# Side-chain changes in a minibinder against streptogramin A acetyltransferase

The target was streptogramin A acetyltransferase.

Target sequence: MLFLKDHPSLQGFEIGAFSYGSTLDILHLVPDVTLKIGNYCSFAAGVRILLGADHQVDWITTYPFNVFYPTISTTTEHPTSKGDIVVGNDVWVASGAVLLSGITIGDGAIIAANAVVSKDVPPYCIVGGNPAKPIKYRFTEEQRDQLLQIKWWNWPEDEVIQLSPVLQSGDIDQLVTYAKKRST

Starting binder sequence: SLEENRAHFADQDVTLDPETGIVSVRHRKYPGIRIRFASREAYKIFLLRNFFGGDNEEDAEELVRELLAR

Predicted structure:
Amino acid sequence: MLFLKDHPSLQGFEIGAFSYGSTLDILHLVPDVTLKIGNYCSFAAGVRILLGADHQVDWITTYPFNVFYPTISTTTEHPTSKGDIVVGNDVWVASGAVLLSGITIGDGAIIAANAVVSKDVPPYCIVGGNPAKPIKYRFTEEQRDQLLQIKWWNWPEDEVIQLSPVLQSGDIDQLVTYAKKRST
Amino acid sequence: SLEENRAHFADQDVTLDPETGIVSVRHRKYPGIRIRFASREAYKIFLLRNFFGGDNEEDAEELVRELLAR
């Protein structure tokens, strides 16, 4: 398995360490729009990332006359995009999900299978459906605040691996205790 | 350099759909990741900014031409 950061075709994107996915469609890339992915993200099969090629929904027509008749229709405002897609750290994007332009997916979020994400997703929120809606938060507000302060995904690789038995548990208090000792 | 970039792209398939203008990129060893650019120009700008430092449009244009001709 090749991590996304090391994939030759993805070298134009800002991608963090250990994020992986074997199938990923990055579609409709336009100039000045990019994809950013943090550390430790999991992308399941069939995920699609739509960066652009939007049509203007508030114009009289959505038809791309400027593409077919460029000497008559000279607008540069088609195709368009709502902007970058930013995926944070420790995000799980489940099978078949679609990410639309201009969204930020917060650290620790979960995108349910086949969800179509058209709005920002808060940290540690689970969203699902089309359009995707919040299902629940993974943790209490206090626990989310602690995790976002700790940012374990930025720690050195060997430390994270040694800590993995704690990270793969529900025991946030043990992680908090470790983090306090780490900083003293 | 153009030579280093030619080597980097040696195993990448790049195609232009003449009906839509979409440029598709896929690496032969890792074909599950696909990148589609809205146009030839979008792809050239991507190469220019990310592989030629935002300078040397001539080399970016030459690379695009070579990749599409294969």

All structures and effects on binding described here were computed predictions, not laboratory measurements.

## 1. R34->Y and F37->L

With R34->Y and F37->L in strand 3, the binder was predicted to bind worse than the starting design, which remained the reference. Y34 kept the backbone hydrogen bonds to target L24 and I26 but, being uncharged, lost the salt bridge to target D25. L37 lay against target L29 as the phenylalanine had. Elsewhere, binder Q12 and I35 parted from target S9 and L10, respectively. The unreplaced salt bridge may have mattered, although the changes were not separated.

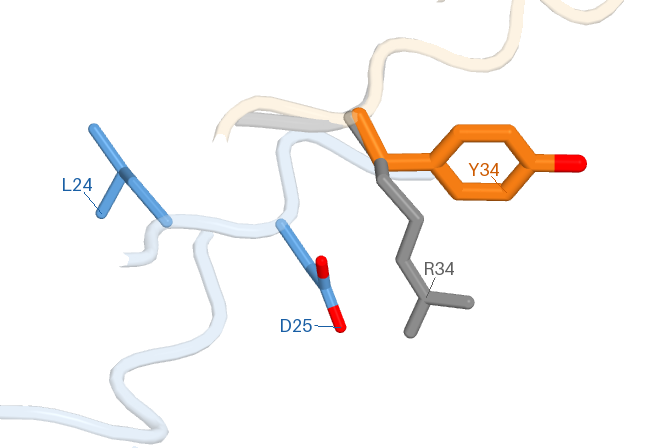
R34->Y beside target L24 and D25, with the old side chain gray, the new one orange and target residues blue. The close-ups each come from a single predicted structure, whose polar contacts are dashed; the text goes by what most predictions agree on, which may be fewer bonds.

## 2. Q12->I and V25->F

Combining Q12->I in strand 1 with V25->F in strand 2 weakened predicted binding. Isoleucine could not reproduce the glutamine's hydrogen bond to target S9 and only grazed target P8, while the larger F25 settled against target S9. Binder Y30 also lost its backbone hydrogen bond to target H7. Poorer coverage of this target loop, or crowding by the new ring, could have been responsible.

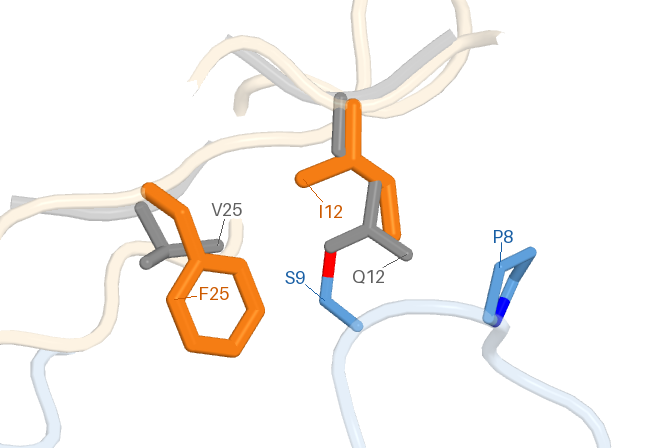
Q12->I and V25->F near target P8 and S9.

## 3. F46->V

The single change F46->V, in helix 2, gave a variant predicted to bind worse. The phenylalanine had covered target G12 and F13, whereas valine met target H28 and P31. Strand 3 contacts shifted too: binder R36 gained a salt bridge to target D25 but lost its backbone hydrogen bond to target L29. A short, branched side chain probably filled this space less well.

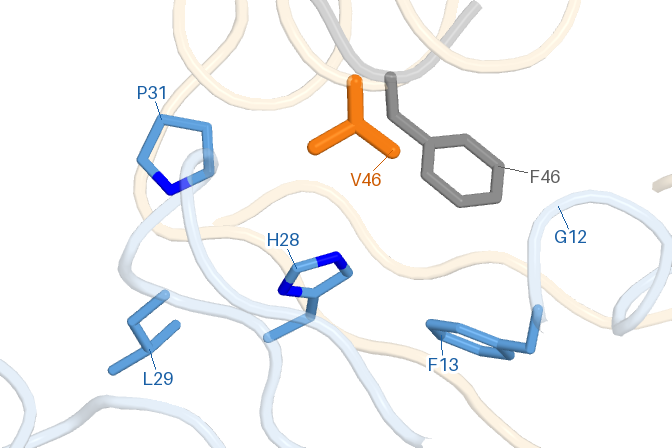
F46->V with target G12, F13, H28, L29 and P31.

## 4. V25->L and I33->Q

The variant carrying V25->L in strand 2 and I33->Q in strand 3 was predicted to bind far worse. It could not be placed reliably on the target, so its contacts were unknown. In the reference, V25 scarcely reached target S9, while I33 nestled among target H7, L10, T23 and L24. A polar amide may have suited that partly hydrophobic site poorly, though an effect of binder L25 could not be excluded.

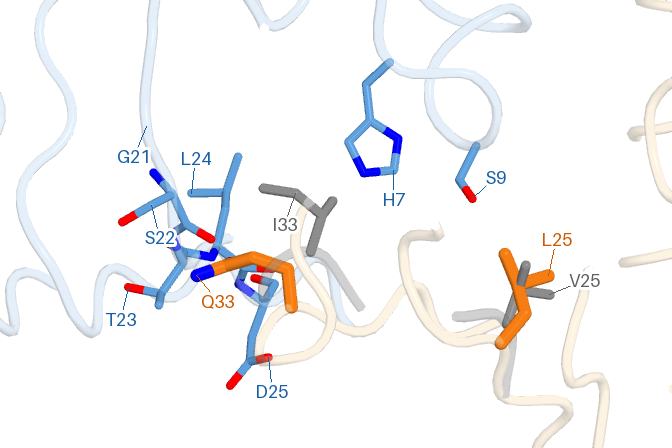
I33->Q and V25->L laid onto the reference pose, with target H7, S9 and G21 through D25.

## 5. Y30->L, F37->N and R49->Y

Together, Y30->L in a loop, F37->N in strand 3 and R49->Y in helix 2 made predicted binding worse. L30 preserved the tyrosine's contacts with target L2, H7 and P8, and N37 still met target L29. Y49, however, gave up the arginine's salt bridge to target D32 and found no lasting partner. That was the clearest chemical loss, but the smaller side chains at 30 and 37 may also have contributed.

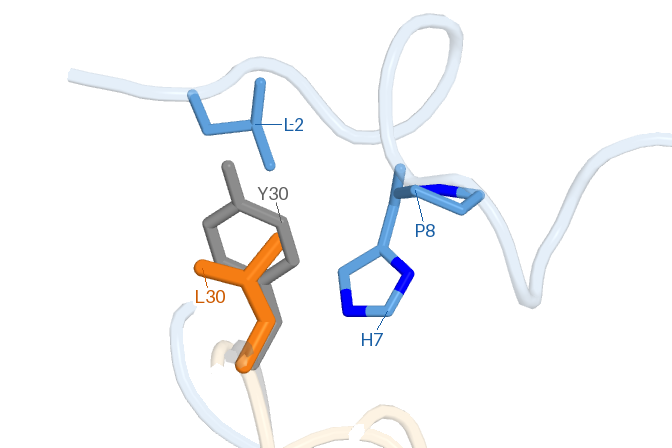
Y30->L beside target L2, H7 and P8.

## 6. F46->Y and R49->H

After the helix 2 changes F46->Y and R49->H, the binder was predicted to bind far worse. No dependable bound arrangement emerged. Histidine, shorter than arginine and mostly neutral, was unlikely to sustain the salt bridge to target D32, and tyrosine added a hydroxyl to a ring that had rested on target G12 and F13. Either might have unsettled the helix's fit.

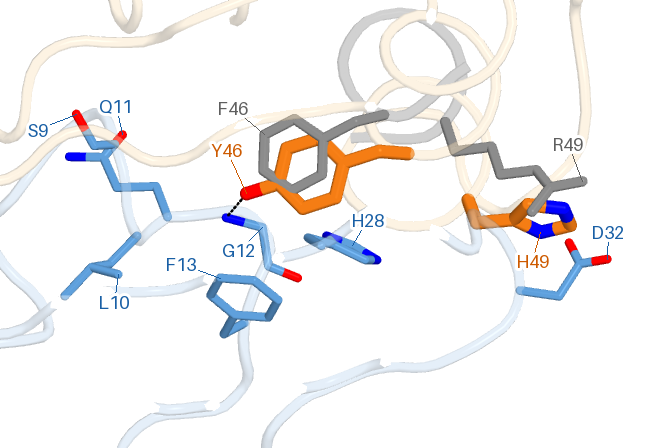
F46->Y and R49->H with target S9 through F13, H28 and D32.

## 7. R34->L and F46->Q

Pairing R34->L in strand 3 with F46->Q in helix 2 left predicted binding about the same, and neither was retained. L34 kept the backbone pairing with target L24 and I26, and binder R36 took over the salt bridge to target D25, possibly compensating for the missing charge. Q46 leaned on target L29 instead of G12 and F13. An aromatic ring at 46 was thus dispensable, at least in this combination.

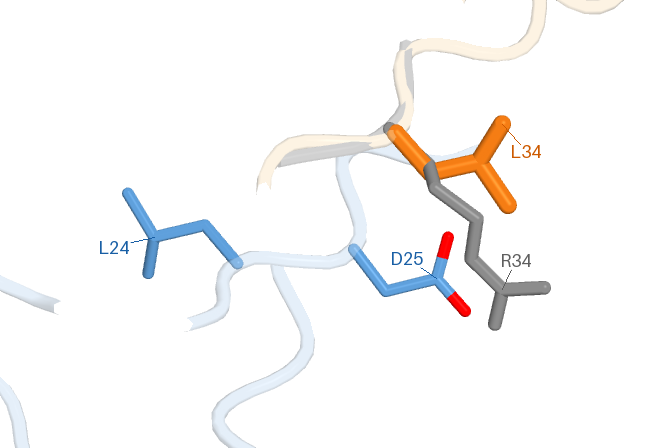
R34->L beside target L24 and D25.

## 8. H27->Y

With H27->Y in strand 2, the variant was predicted to bind about as well as the reference, which stayed in place. Histidine had touched target P8; the larger tyrosine also reached target L2 and H7 and made a backbone hydrogen bond with target S9. Meanwhile, binder Y30 stopped packing against target H7 and P8. The tyrosines appeared to trade the same surface, with little net gain.

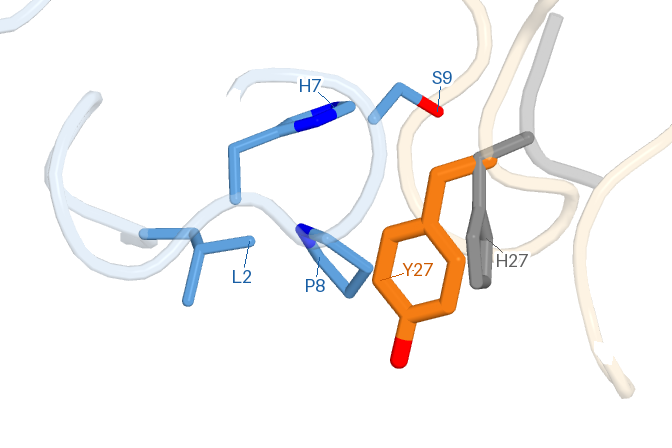
H27->Y with target L2, H7, P8 and S9.

## 9. I35->Y and F37->K

Introducing I35->Y and F37->K into strand 3 made predicted binding far worse, leaving the binder's position uncertain. In the reference, I35 sat against target S9, L10 and I26, and F37 against target L29. A bulky ring may not have fitted the first site, and a charged lysine was a doubtful match for the nonpolar second. Their separate effects were unresolved.

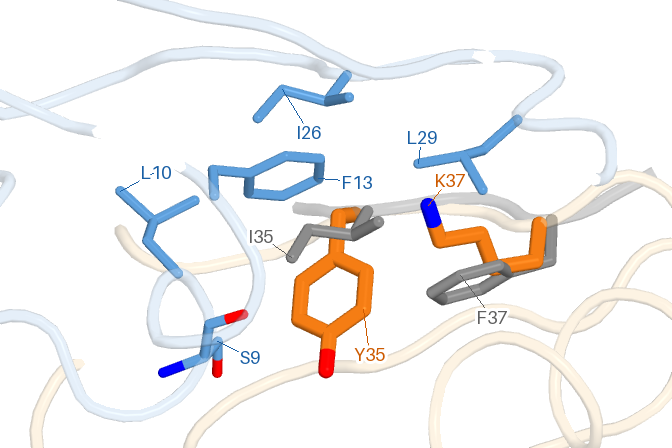
I35->Y and F37->K laid onto the reference pose, with target S9, L10, F13, I26 and L29.

## 10. E19->K and R36->S

The variant carrying E19->K in a loop and R36->S in strand 3 was predicted to bind better and became the reference. S36 gave up the arginine's contact with target L27, kept the backbone pairing with target I26, H28 and L29, and added a side-chain hydrogen bond to the backbone of H28. Its short hydroxyl may have reinforced the pairing. K19 brushed target F68, whereas E19 had lacked a consistent contact. Neither change could be credited alone.

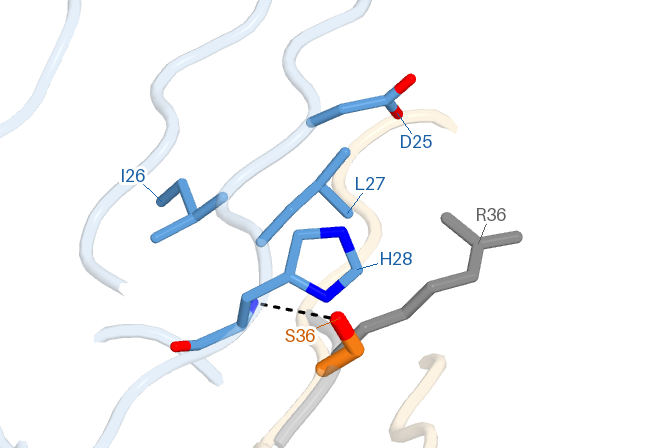
R36->S alongside target D25, I26, L27 and H28.

## 11. Q12->F

On its own, Q12->F in strand 1 improved predicted binding and was carried forward. The glutamine's hydrogen bond to target S9 gave way to a ring lying against target P8 and S9. Aromatic faces associate favorably with proline, which may explain a benefit not seen with the smaller isoleucine in variant 2, although that variant also carried V25->F. The gain came despite losing binder Y30's backbone hydrogen bond to target H7 and binder I35's contact with target L10.

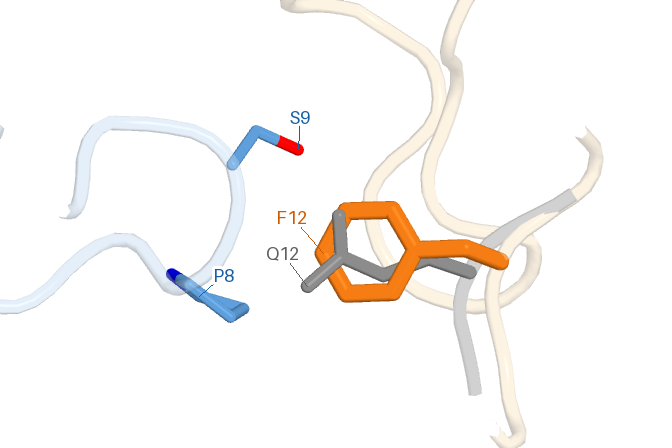
Q12->F beside target P8 and S9.

## 12. K19->F, I33->Y and A38->M

With the loop changes K19->F and A38->M and the strand 3 change I33->Y, the binder was predicted to bind better, and all three entered the reference. F19 rested on target F68, which lysine had only skimmed. Y33 kept the isoleucine's contacts with target H7, S9, L10 and L24, extended to target L4, S22 and T23, and hydrogen-bonded to the backbone of target G21. M38 retained the backbone bond to target L29 while reaching target H28, V30, A53 and P79, beyond alanine's range. Broader packing probably helped, though the share due to each change was unknown.

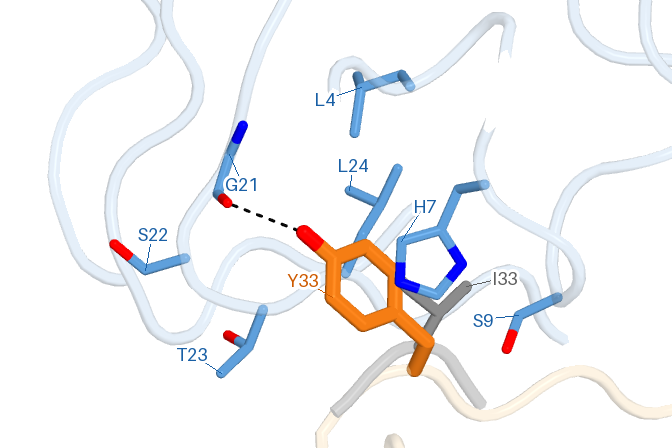
I33->Y among target L4, H7, S9 and G21 through L24.

## 13. F19->L

The loop change F19->L made no appreciable difference to predicted binding and was not adopted. Leucine contacted target F68 as phenylalanine had, suggesting that a nonpolar side chain sufficed there without aromatic stacking.

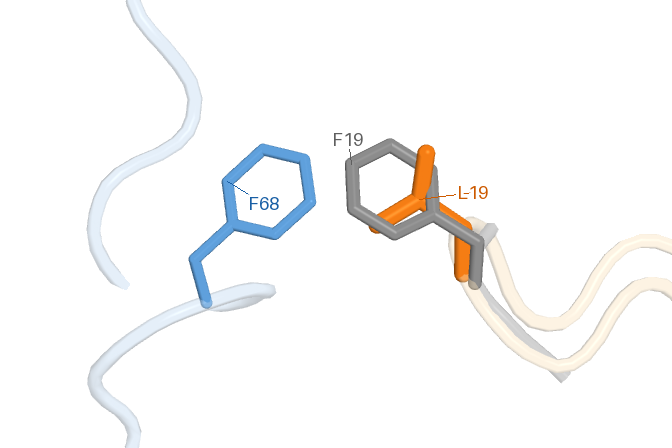
F19->L beside target F68.

## 14. F19->M, Y33->E and M38->Q

Changing the two loop sites and strand 3 through F19->M, M38->Q and Y33->E gave a variant predicted to bind far worse, so the reference stood. M19 and Q38 kept their predecessors' partners. E33 hydrogen-bonded to target H7 but lost the bond to target G21 and the packing against target L4, S22, T23 and L24. The backbone bonds from binder G32 and R34 to target L24 also disappeared. This pointed to the carboxylate at 33 loosening that end of the strand pairing, although the change was not isolated.

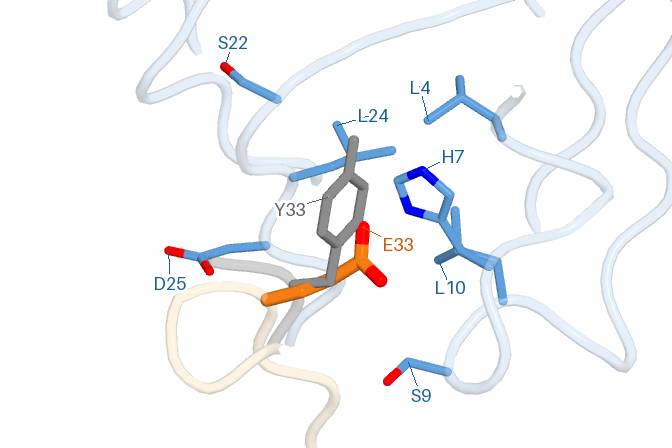
Y33->E with target L4, H7, S9, L10, S22, L24 and D25.

## 15. F19->L and A42->R

Predicted binding was worse with F19->L in the loop and A42->R in helix 2, and neither was kept. L19 still met target F68 and had been neutral alone, making R42 the likelier cause. Arginine retained alanine's contacts with target V30 and P31 and added target P79, so the contacts did not explain the decline. Placing a large, charged group against this nonpolar patch may have carried a cost.

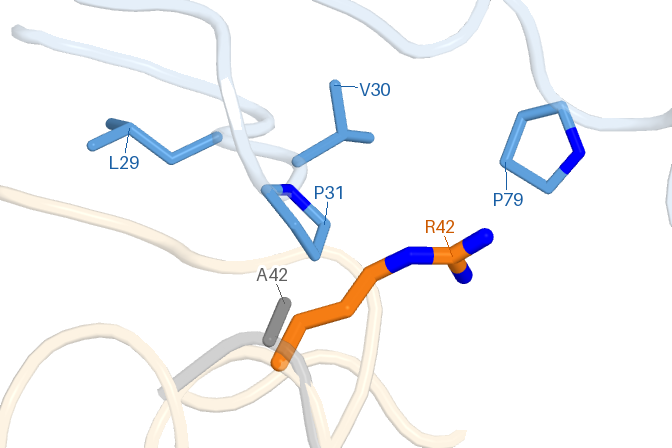
A42->R near target L29, V30, P31 and P79.

## Final design and target preferences

Variant 12 was the best design overall and was predicted to bind far better than the start. It carried Q12->F, E19->F, I33->Y, R36->S and A38->M.

Final binder sequence: SLEENRAHFADFDVTLDPFTGIVSVRHRKYPGYRISFMSREAYKIFLLRNFFGGDNEEDAEELVRELLAR

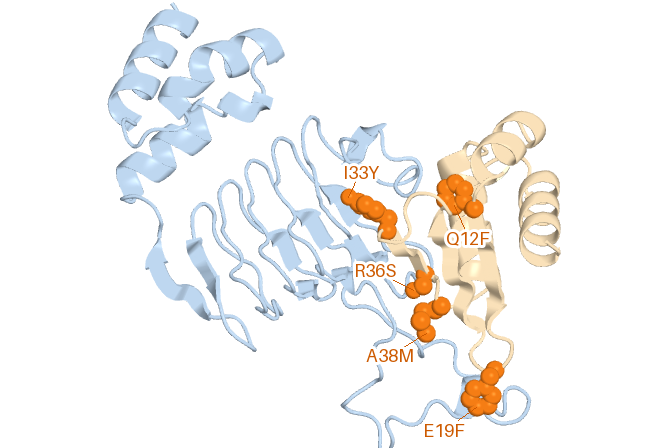
The final complex, with the target pale blue, the binder pale orange and side chains that differ from the start as orange spheres.

The predictions favored an interface built on backbone pairing between binder residues 32 to 38 and target L24 to L29. Along this stretch, the preferred combination placed tyrosine at 33 for packing and hydrogen bonding, hydrophobic isoleucine and phenylalanine at 35 and 37, a small hydroxyl at 36 and a long nonpolar side chain at 38. Around it, the best design had an aromatic ring at binder 12 beside target S9, a nonpolar residue at binder 19 against target F68, and binder F46 over target G12 and F13. Binder R34 and R49 paired with target D25 and D32. Only the gain at position 12 was traced to a single change.

The predictions disfavored valine at binder 46 and, probably, arginine at 42. Variants also fared worse when they included glutamine or glutamate at 33, tyrosine at 35 with lysine at 37, or a replacement for R49, although these all involved combined changes. Added contact brought no predicted benefit when it displaced a neighboring binder residue from the same target surface.